# Mutating a nanobody against a DUF6933 domain-containing protein

The surface that the binder covers on this target, a DUF6933 domain-containing protein from Gammaproteobacteria, is built mostly from helices, with smaller contributions from loops and strands. It mixes aromatic and aliphatic side chains with polar and charged ones.

Target sequence: MTGPQKGHSRKPMIRLHCTKKLLAKLPLHASGSLKPKRPLPHAANDESESPLSGWHANLLTIQRRNCVLFVHDRTRFPLLATCLTKPDFAELDWWFQDALMNTLLKSGANEAQMGAAESALAELVCDSECDRSVQATMNRMGQDLEHLIWYDRLSISDLAPYRTGAWLADRPCTVKGVKGAIWPKREMLALLDTVKR

The binder is a nanobody (VHH) of 121 residues, whose framework carries the variable loops CDR1, CDR2 and CDR3.

Starting sequence: QVQLVESGGGSVQAGGSLRLSCAASGYTFLDYNFAWFRQAPGKGDERVAVIYTIGGPTNYADSVKGRFTISQDNAKNTVYLQMNSLKPEDTALYYCASVSIDAFSPRYDNWGQGTQVTVSS

A model of the two together, with the target as the first chain:
């Protein structure tokens, strides 16, 4: 790669490690990219990972409704998308982007941090790989969500996904191999402070 | 009472430009995301562009990146979509939408009635 590619910058990607249940819902190309709803004139011809890359995602069925919980690998920052339909799964990248941006807003991200997240947005590339430490965090957060809904007698359709994601992010997590607890909100906001626009 | 009213649609030749406006009355702009959607004949809705805060981050459908720009003007309570290098496949009913950042669902809650854009070859 020599300097700027003749009028084009490299197109980074965001790796999404999906559970088998979630993969079964996703319309994917063999590469792991979501099939676009519209023909697109440009595709990345050299892929590098976004500074925000590395997420795990699981399908949760809550009160007969399909939801997706995303957890960022490095920071354990969670995102929640609730009550997804079949067309919504075909557009999971847009729901991921909305969940990311709005959960950051609810978490108190400043303009610079929001701009860093915007610059790091990229095409989702899905696979079935699993990091057991992230999976454990994701499973625990899923349990916490289900307990909240049960305890407060909530309907899933009345749950505020951005505020709920921010609530999950503002709770301490124990991570295997890490001394002490981390707070996913603090970790994500700190990561965004390091991301260049 | 919040309300969204679009304007600026019309007919234009391919390669031309249009600027759509969405007058947003009753809004406190810091509390909402705004988006432009379009619905082409025989197709479902497509989110075209979103703006997350006043003067804040944006995102675009790949099909319009580099050609369309979403923006907002707090003094006029208006959201804009500048559309350049228009193509026949951009022909659609364009409508703006908003969602409170405290919404119960990630779905957009308030919608305008739309403005028609027709791009002839």
């Amino acid at each position: 790669m020599t300097g700027p590619q003749k009028g084009h910058s490299r197109k980074p990607m965001i790796r999404l490690h999906c559970t088998k249940k979630l993969l079964a819902k996703l319309p994917l190309h063999a590469s792991g990219s979501l099939k676009p709803k519209r023909p697109l004139p440009h595709a990345a011809n050299d892929e590098s990972e976004s500074p925000l890359s590395g997420w795990h995602a699981n399908l949760l069925t809550i009160q007969r409704r399909n939801c997706v919980l995303f957890v960022h690998d490095r920071t354990r920052f969670p995102l929640l998308a609730t009550c997804l339909t079949k067309p919504d799964f075909a557009e999971l990248d847009w729901w991921f982007q909305d969940a990311l941006m709005n959960t950051l807003l609810k978490s108190g991200a400043n303009e610079a941090q929001m701009g860093a997240a915007e610059s790091a947005l990229a095409e989702l590339v899905c696979d079935s790989e699993c990091d057991r430490s992230v999976q454990a965090t994701m499973n625990r957060m899923g349990q916490d969500l289900e307990h909240l809904i049960w305890y407060d007698r909530l309907s899933i359709s009345d749950l505020a996904p951005y505020r709920t994601g921010a609530w999950l992010a503002d709770r301490p997590c124990t991570v295997k191999g890490v001394k002490g607890a981390i707070w996913p909100k603090r970790e994500m906001l700190a990561l965004l402070d390091t991301v260049k626009r | 009472q919040v309300q969204l009213v679009e304007s600026g649609g019309g007919s234009v030749q391919a390669g031309g430009s249009l600027r759509l406006s969405c007058a947003a009355s009753g809004y406190t702009f810091l509390d909402y995301n705004f988006a432009w959607f379009r619905q082409a004949p025989g197709k479902g809705d497509e989110r075209v562009a979103v703006i997350y805060t006043i003067g804040g981050p944006t995102n675009y459908a790949d099909s319009v990146k580099g050609r369309f720009t979403i923006s907002q003007d707090n003094a006029k309570n208006t959201v804009y979509l500048q559309m350049n290098s228009l193509k026949p496949e951009d022909t659609a009913l364009y409508y703006c939408a908003s969602v409170s950042i405290d919404a119960f669902s990630p779905r957009y809650d308030n919608w305008g009635q739309g403005t028609q854009v027709t791009v002839s070859s």

Residues are numbered sequentially along each chain, without an antibody numbering scheme. All structures and binding outcomes here are computed predictions, and none has been checked by experiment. Each trial makes a mutation in the current lead, which at first is the starting design.

## Trial 1: V99A

The V99A variant shows poorer predicted binding than the starting design. The mutation trims Val99, in the binder's CDR3, to a methyl side chain. Neither design can be placed reliably on the target, so contacts cannot explain the difference. Val99 stays.

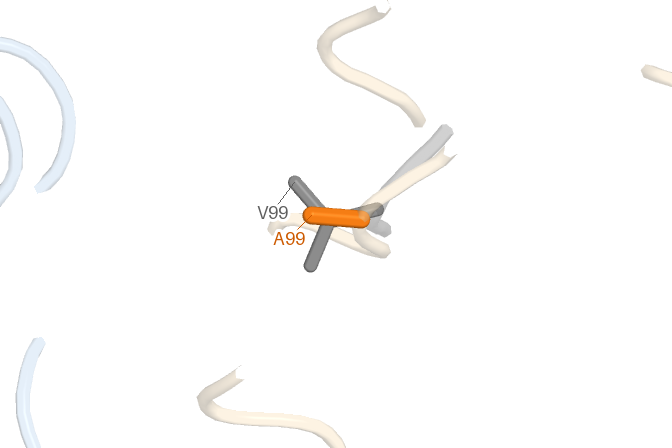
V99A, with the old side chain in gray and the new in orange; target residues, blue in close-ups, are too distant to be drawn here. Only one of the repeated predictions is pictured each time, with dashes for its possible hydrogen bonds; the text follows the consensus of the predictions, so the two can differ.

## Trial 2: N33L

In the N33L variant, the modelled bond with the target is weaker than in the current lead. Leucine replaces the amide of Asn33 in CDR1 with a hydrocarbon of similar size, giving up side-chain hydrogen bonding. With no dependable pose for either design, the cause remains open. Asn33 is kept.

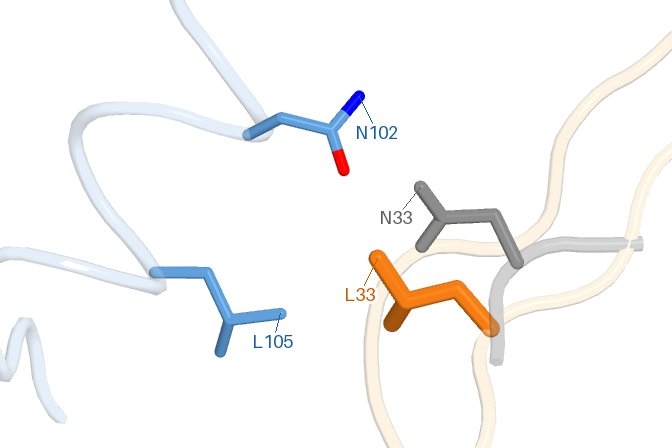
N33L, with target residues Asn102 and Leu105.

## Trial 3: Y52K

It seems from the prediction that the Y52K variant binds the target less strongly than the current lead. An aromatic ring in CDR2 gives way to a flexible, positively charged chain. The binder's placement is uncertain before and after, so no particular contact can be blamed. Tyr52 remains.

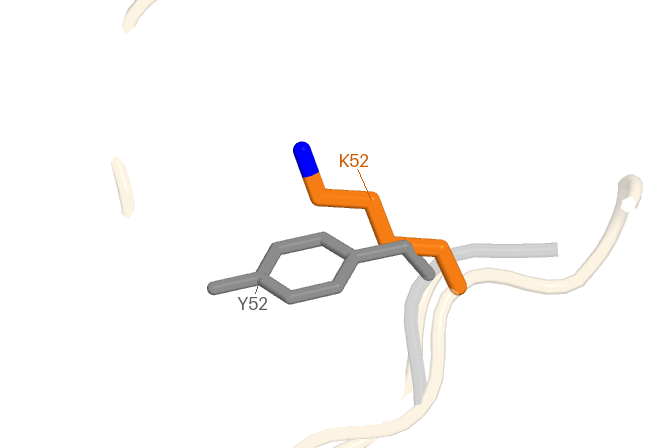
Y52K, with the old binder laid onto the new pose and no target residue near enough to draw.

## Trial 4: I101S

The I101S variant shows poorer computed binding. Serine puts a small polar group in place of the branched hydrocarbon of Ile101 in CDR3. Again, neither model is reliable enough to interpret, and the starting design remains the current lead.

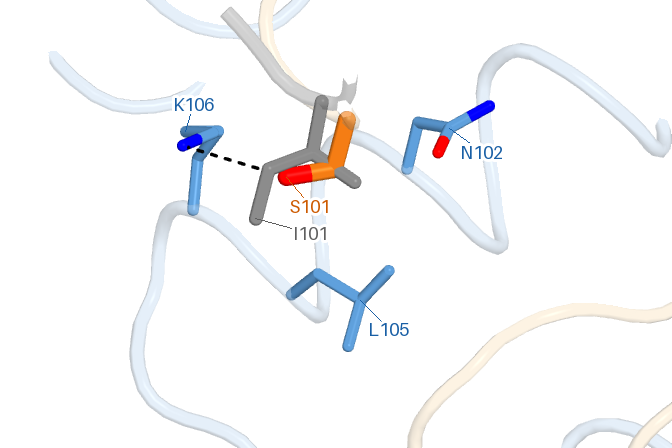
I101S, with target residues Asn102, Leu105 and Lys106.

## Trial 5: F104V

In the F104V variant, the predicted bond with the target is stronger than in the current lead. With Phe104 in CDR3, the binder has no well-defined placement. With valine it acquires one, in which Val104 rests against the target's Asp158. A compact side chain may fit this spot more easily than a bulky ring. F104V is carried forward.

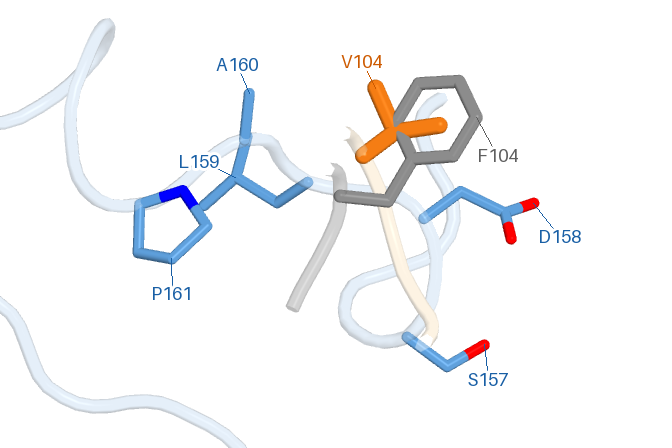
F104V, with the target stretch from Ser157 to Pro161.

## Trial 6: I101W

The I101W variant is predicted to bind the target far more strongly than the current lead. Ile101 in CDR3 lies against the target's Leu105 and Lys106, and tryptophan keeps these contacts while also reaching the target's Asn102. Its broad indole ring plausibly covers more of this helical surface, including the hydrocarbon stem of the lysine.

The wider interface shifts too. The binder's Arg47 trades a salt bridge with Glu91 for one with Asp98, its Asp62 pairs with Lys37, and its Pro106 meets Trp95. Meanwhile, the binder's Tyr52 and Ile54 lose their packing against the target's Asn102 and Leu105, respectively. The gain may therefore reflect a reseating of the binder as well as the ring itself. I101W joins F104V in the current lead.

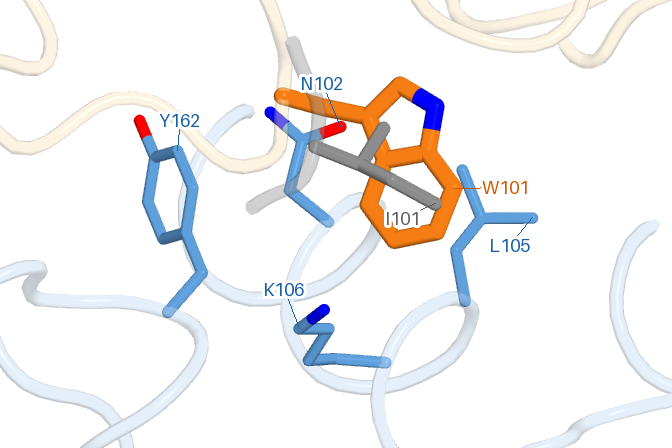
I101W, with target residues Asn102, Leu105, Lys106 and Tyr162.

## Trial 7: V104Y

The V104Y variant shows far poorer predicted binding. Like valine, tyrosine at this CDR3 position touches the target's Asp158, and it also reaches Ala160, so lost contact does not explain the result. Both phenylalanine and tyrosine fare worse than valine here, which suggests that an aromatic ring is hard to accommodate. Val104 is retained.

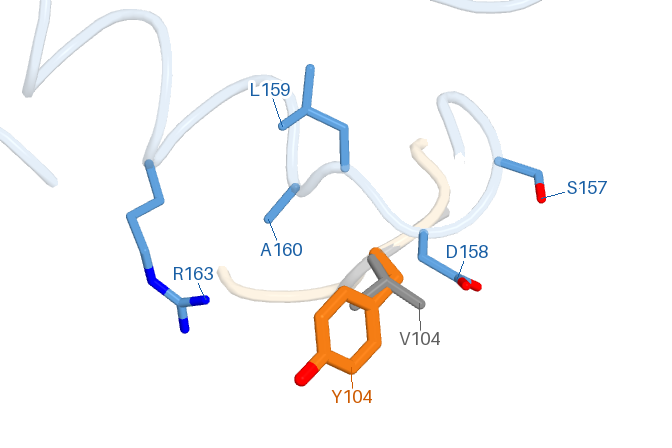
V104Y, with target residues Ser157, Asp158, Leu159, Ala160 and Arg163.

## Trial 8: T53M

In the T53M variant, the computed bond with the target is much weaker than in the current lead. Thr53 in CDR2 sits against the target's Leu105, whereas the methionine variant has no dependable pose. The longer chain may crowd the interface, or the loop may need a short, branched residue to hold its shape. Thr53 stays.

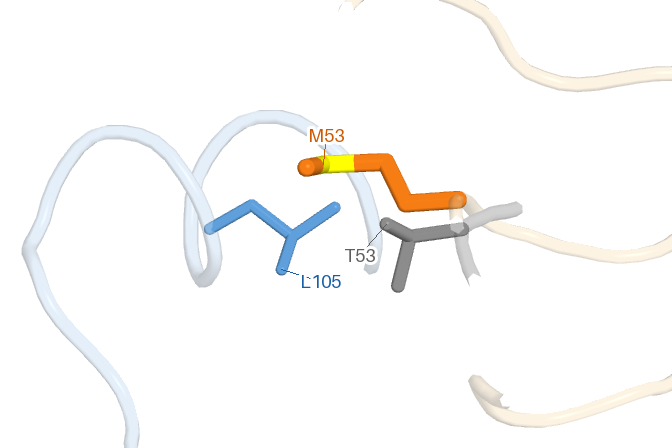
T53M, with target residue Leu105.

## Trial 9: N33D

The N33D variant is expected to bind the target far less strongly than the current lead. Asn33 in CDR1 forms a hydrogen bond with the target's Asn102, and with aspartate the binder can no longer be placed reliably. Aspartate has nearly the same shape, but it carries a negative charge and cannot donate a hydrogen bond. Leucine also lacks a side-chain donor, so a need for the amide would fit both results. Asn33 is kept.

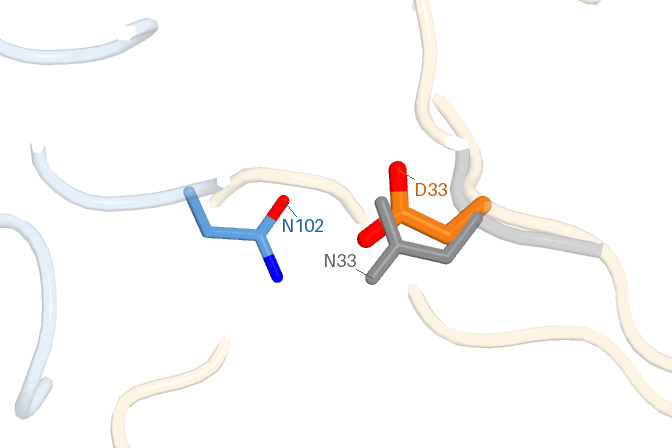
The N33D variant laid onto the earlier design's pose, with target residue Asn102.

## Trial 10: W101L

The W101L variant shows much poorer modelled binding. Where Trp101 spans the target's Asn102, Leu105 and Lys106, leucine touches only Leu105. Much of the earlier rearrangement also reverses. The binder's Arg47 returns from Asp98 to Glu91, its Asp62 loses Lys37, its Tyr52 shifts its packing from Asp98 to Asn102, and its Ile54 regains Leu105.

Leucine and isoleucine thus give similar arrangements, and both fall well short of tryptophan. Hydrophobicity alone appears insufficient here without a large, flat surface. Trp101 remains.

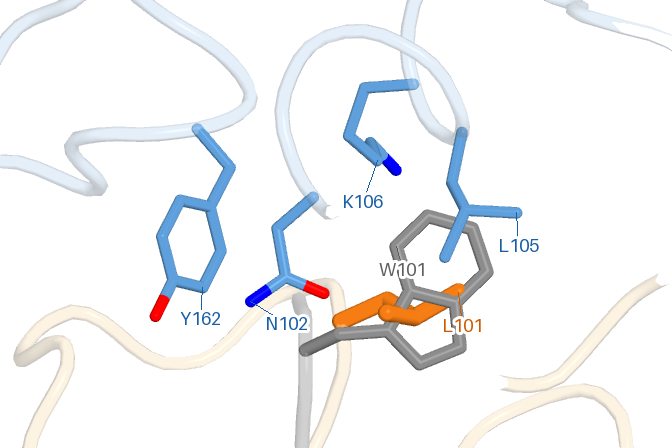
W101L, with target residues Asn102, Leu105, Lys106 and Tyr162.

## Trial 11: G55F

In the G55F variant, the predicted bond with the target is stronger than in the current lead. Gly55 in CDR2 makes no consistent contact, while phenylalanine lies against the target's Leu105, Asn110, Glu111 and Met114. The ring probably buries nonpolar surface on the leucine and methionine that glycine leaves uncovered.

Elsewhere, the binder's Ile54 takes over from Thr53 against Leu105, and its Asp102 gains packing against Lys106. Contacts lapse between the binder's Asn59 and the target's Trp94, and between Trp101 and the target's Asn102. G55F is carried forward with F104V and I101W.

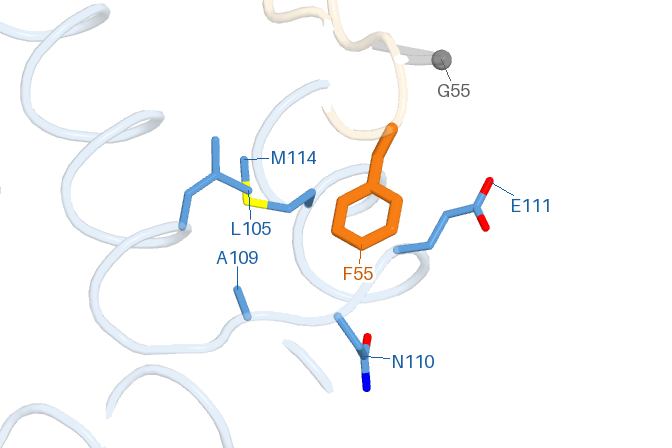
G55F, with target residues Leu105, Ala109, Asn110, Glu111 and Met114.

## Trial 12: D102G

It seems from the model that the D102G variant binds the target less strongly than the current lead. The binder's Asp102, in CDR3, lies along the target's Lys106 and forms salt bridges with it and with Arg163. Glycine only grazes these residues and Ala160.

Losing the charge pairing is the likeliest cause. The binder's Lys65 also comes near the target's Lys11, a potentially repulsive approach, and renewed contact between Trp101 and the target's Asn102 evidently does not compensate. Asp102 stays.

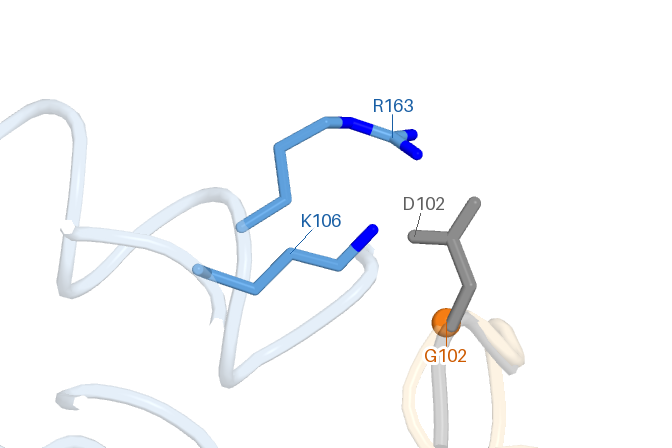
D102G, with target residues Lys106 and Arg163.

## Trial 13: N59L

The N59L variant shows far poorer predicted binding. Asn59 in CDR2 hydrogen-bonds to the target's Gln97 and touches Leu121. Leucine instead rests against Trp94 and Gln97, with no polar group to offer the glutamine. The binder's Arg47 also switches from Asp98 to Glu91, and its Tyr52 loses packing against Asp98. The size of the loss may reflect this wider disturbance of the polar network. Asn59 is retained.

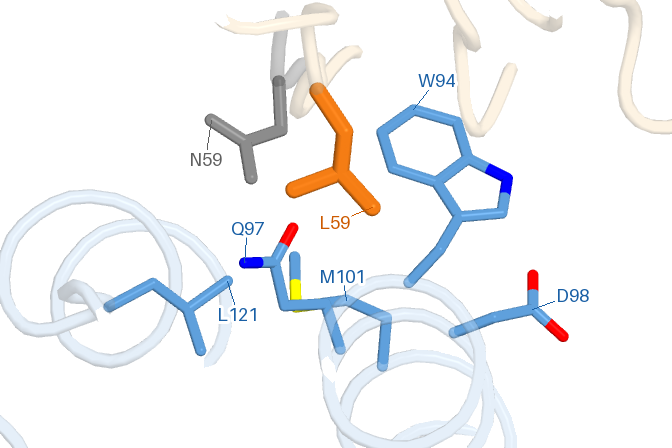
N59L, with target residues Trp94, Gln97, Asp98, Met101 and Leu121.

## Trial 14: T58K

In the T58K variant, the computed bond with the target is about as strong as in the current lead. Thr58 in CDR2 hydrogen-bonds to the target's Glu118 through both backbone and side chain. Lysine keeps only the backbone bond, and the binder's Asp62 loses its salt bridge to Lys37. The backbone interaction may matter most here, or a positive charge near the glutamate may offset the losses. The mutation is not adopted.

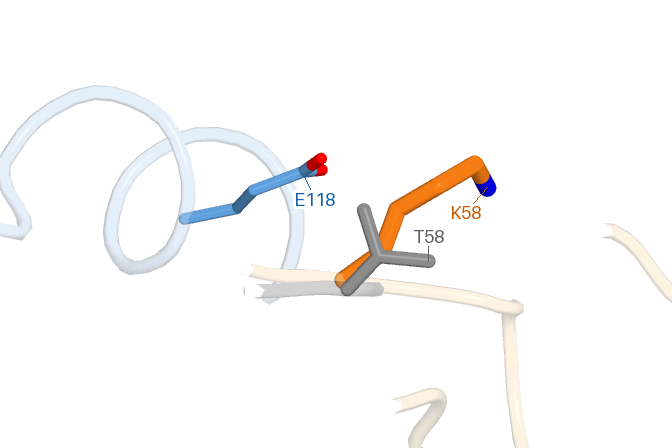
T58K, with target residue Glu118.

## Trial 15: F55H

The F55H variant is predicted to bind the target less strongly than the current lead. Histidine preserves this CDR2 position's contacts with the target's Asn110, Glu111 and Met114 but loses Leu105. Its smaller, more polar ring is probably a poorer partner for leucine, a residue that glycine also fails to engage. Phe55 stays.

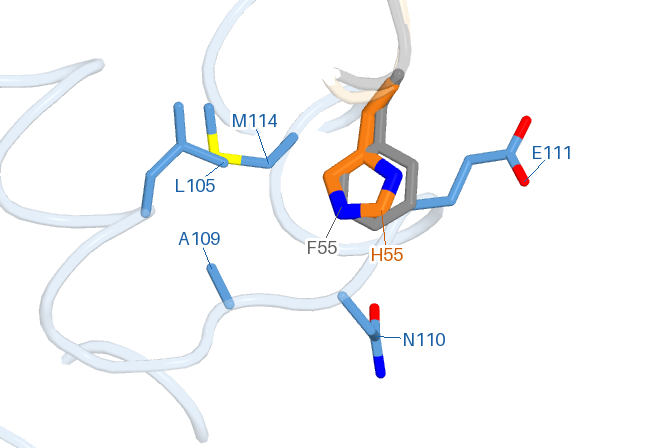
F55H, with target residues Leu105, Ala109, Asn110, Glu111 and Met114.

## Trial 16: N33D

The N33D variant, now made with Phe55 present, shows far poorer modelled binding. In the current lead, the binder's Asn33 still hydrogen-bonds to the target's Asn102, and aspartate again leaves the pose uncertain. The added packing in CDR2 apparently cannot make up for this change in CDR1. Asn33 is kept.

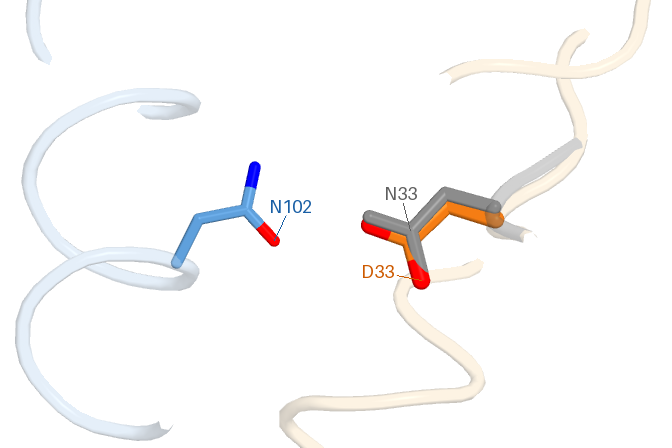
N33D and target residue Asn102, with the variant laid onto the earlier design's pose.

## Trial 17: P106S

In the P106S variant, the predicted bond with the target is about as strong as in the current lead. Pro106 in CDR3 nestles against the target's Trp95, Pro161 and Tyr162. Serine still touches Trp95, loses Pro161, and meets Tyr162 through a hydrogen bond. The polar interaction may roughly repay the lost packing. Pro106 remains.

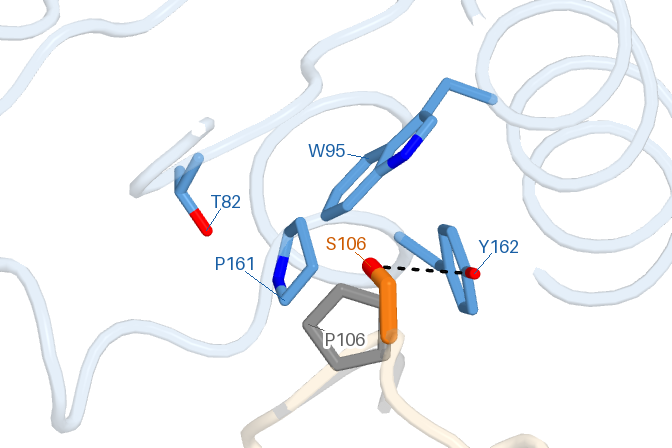
P106S, with target residues Thr82, Trp95, Pro161 and Tyr162.

## The resulting design

The best design carries G55F, I101W and F104V. It is predicted to bind far better than the starting design, and its interface is modelled with confidence.

Final sequence: QVQLVESGGGSVQAGGSLRLSCAASGYTFLDYNFAWFRQAPGKGDERVAVIYTIFGPTNYADSVKGRFTISQDNAKNTVYLQMNSLKPEDTALYYCASVSWDAVSPRYDNWGQGTQVTVSS

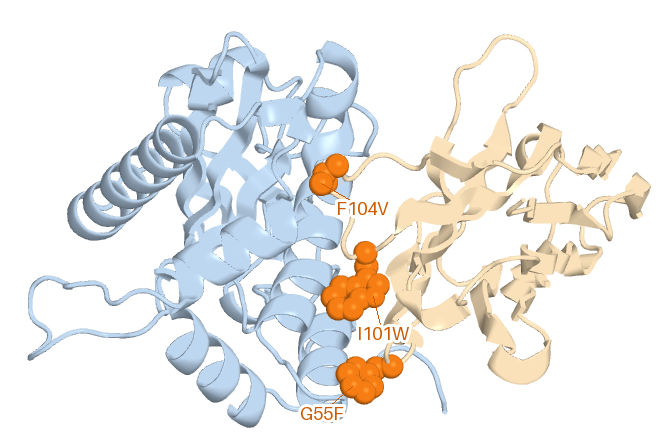
The whole final complex, with the target in pale blue, the binder in pale orange and the side chains that differ from the start as orange spheres.

## What this target wants from a binder

The predictions favor large aromatic side chains around the target's Leu105. Tryptophan at binder position 101 covers Leu105 and Lys106, while phenylalanine at position 55 extends the contact from Leu105 to Met114. At binder position 104, beside the target's Asp158, they favor compact valine.

They also favor keeping the polar partners around this packing: neutral amides at binder positions 33 and 59 for the target's Asn102 and Gln97, and an acidic residue at position 102 for Lys106 and Arg163. The salt bridge from framework Arg47 to the target's Asp98 accompanies the better designs, although Arg47 itself is never mutated. In the final model, the binder's Tyr52 also engages Asp98, Met101 and Asn102, and its untested Arg107 pairs with Asp88. Binder positions 58 and 106 look more tolerant, accepting lysine and serine, respectively, with little predicted change.

On the binder, the predictions argue most strongly against aspartate at 33, methionine at 53, leucine at 59 or 101, and tyrosine at 104. They also disfavor histidine at 55 and glycine at 102. Overall, they favor adding aromatic surface at positions 55 and 101 while keeping 53 and 104 compact and preserving the polar side chains at 33, 59 and 102.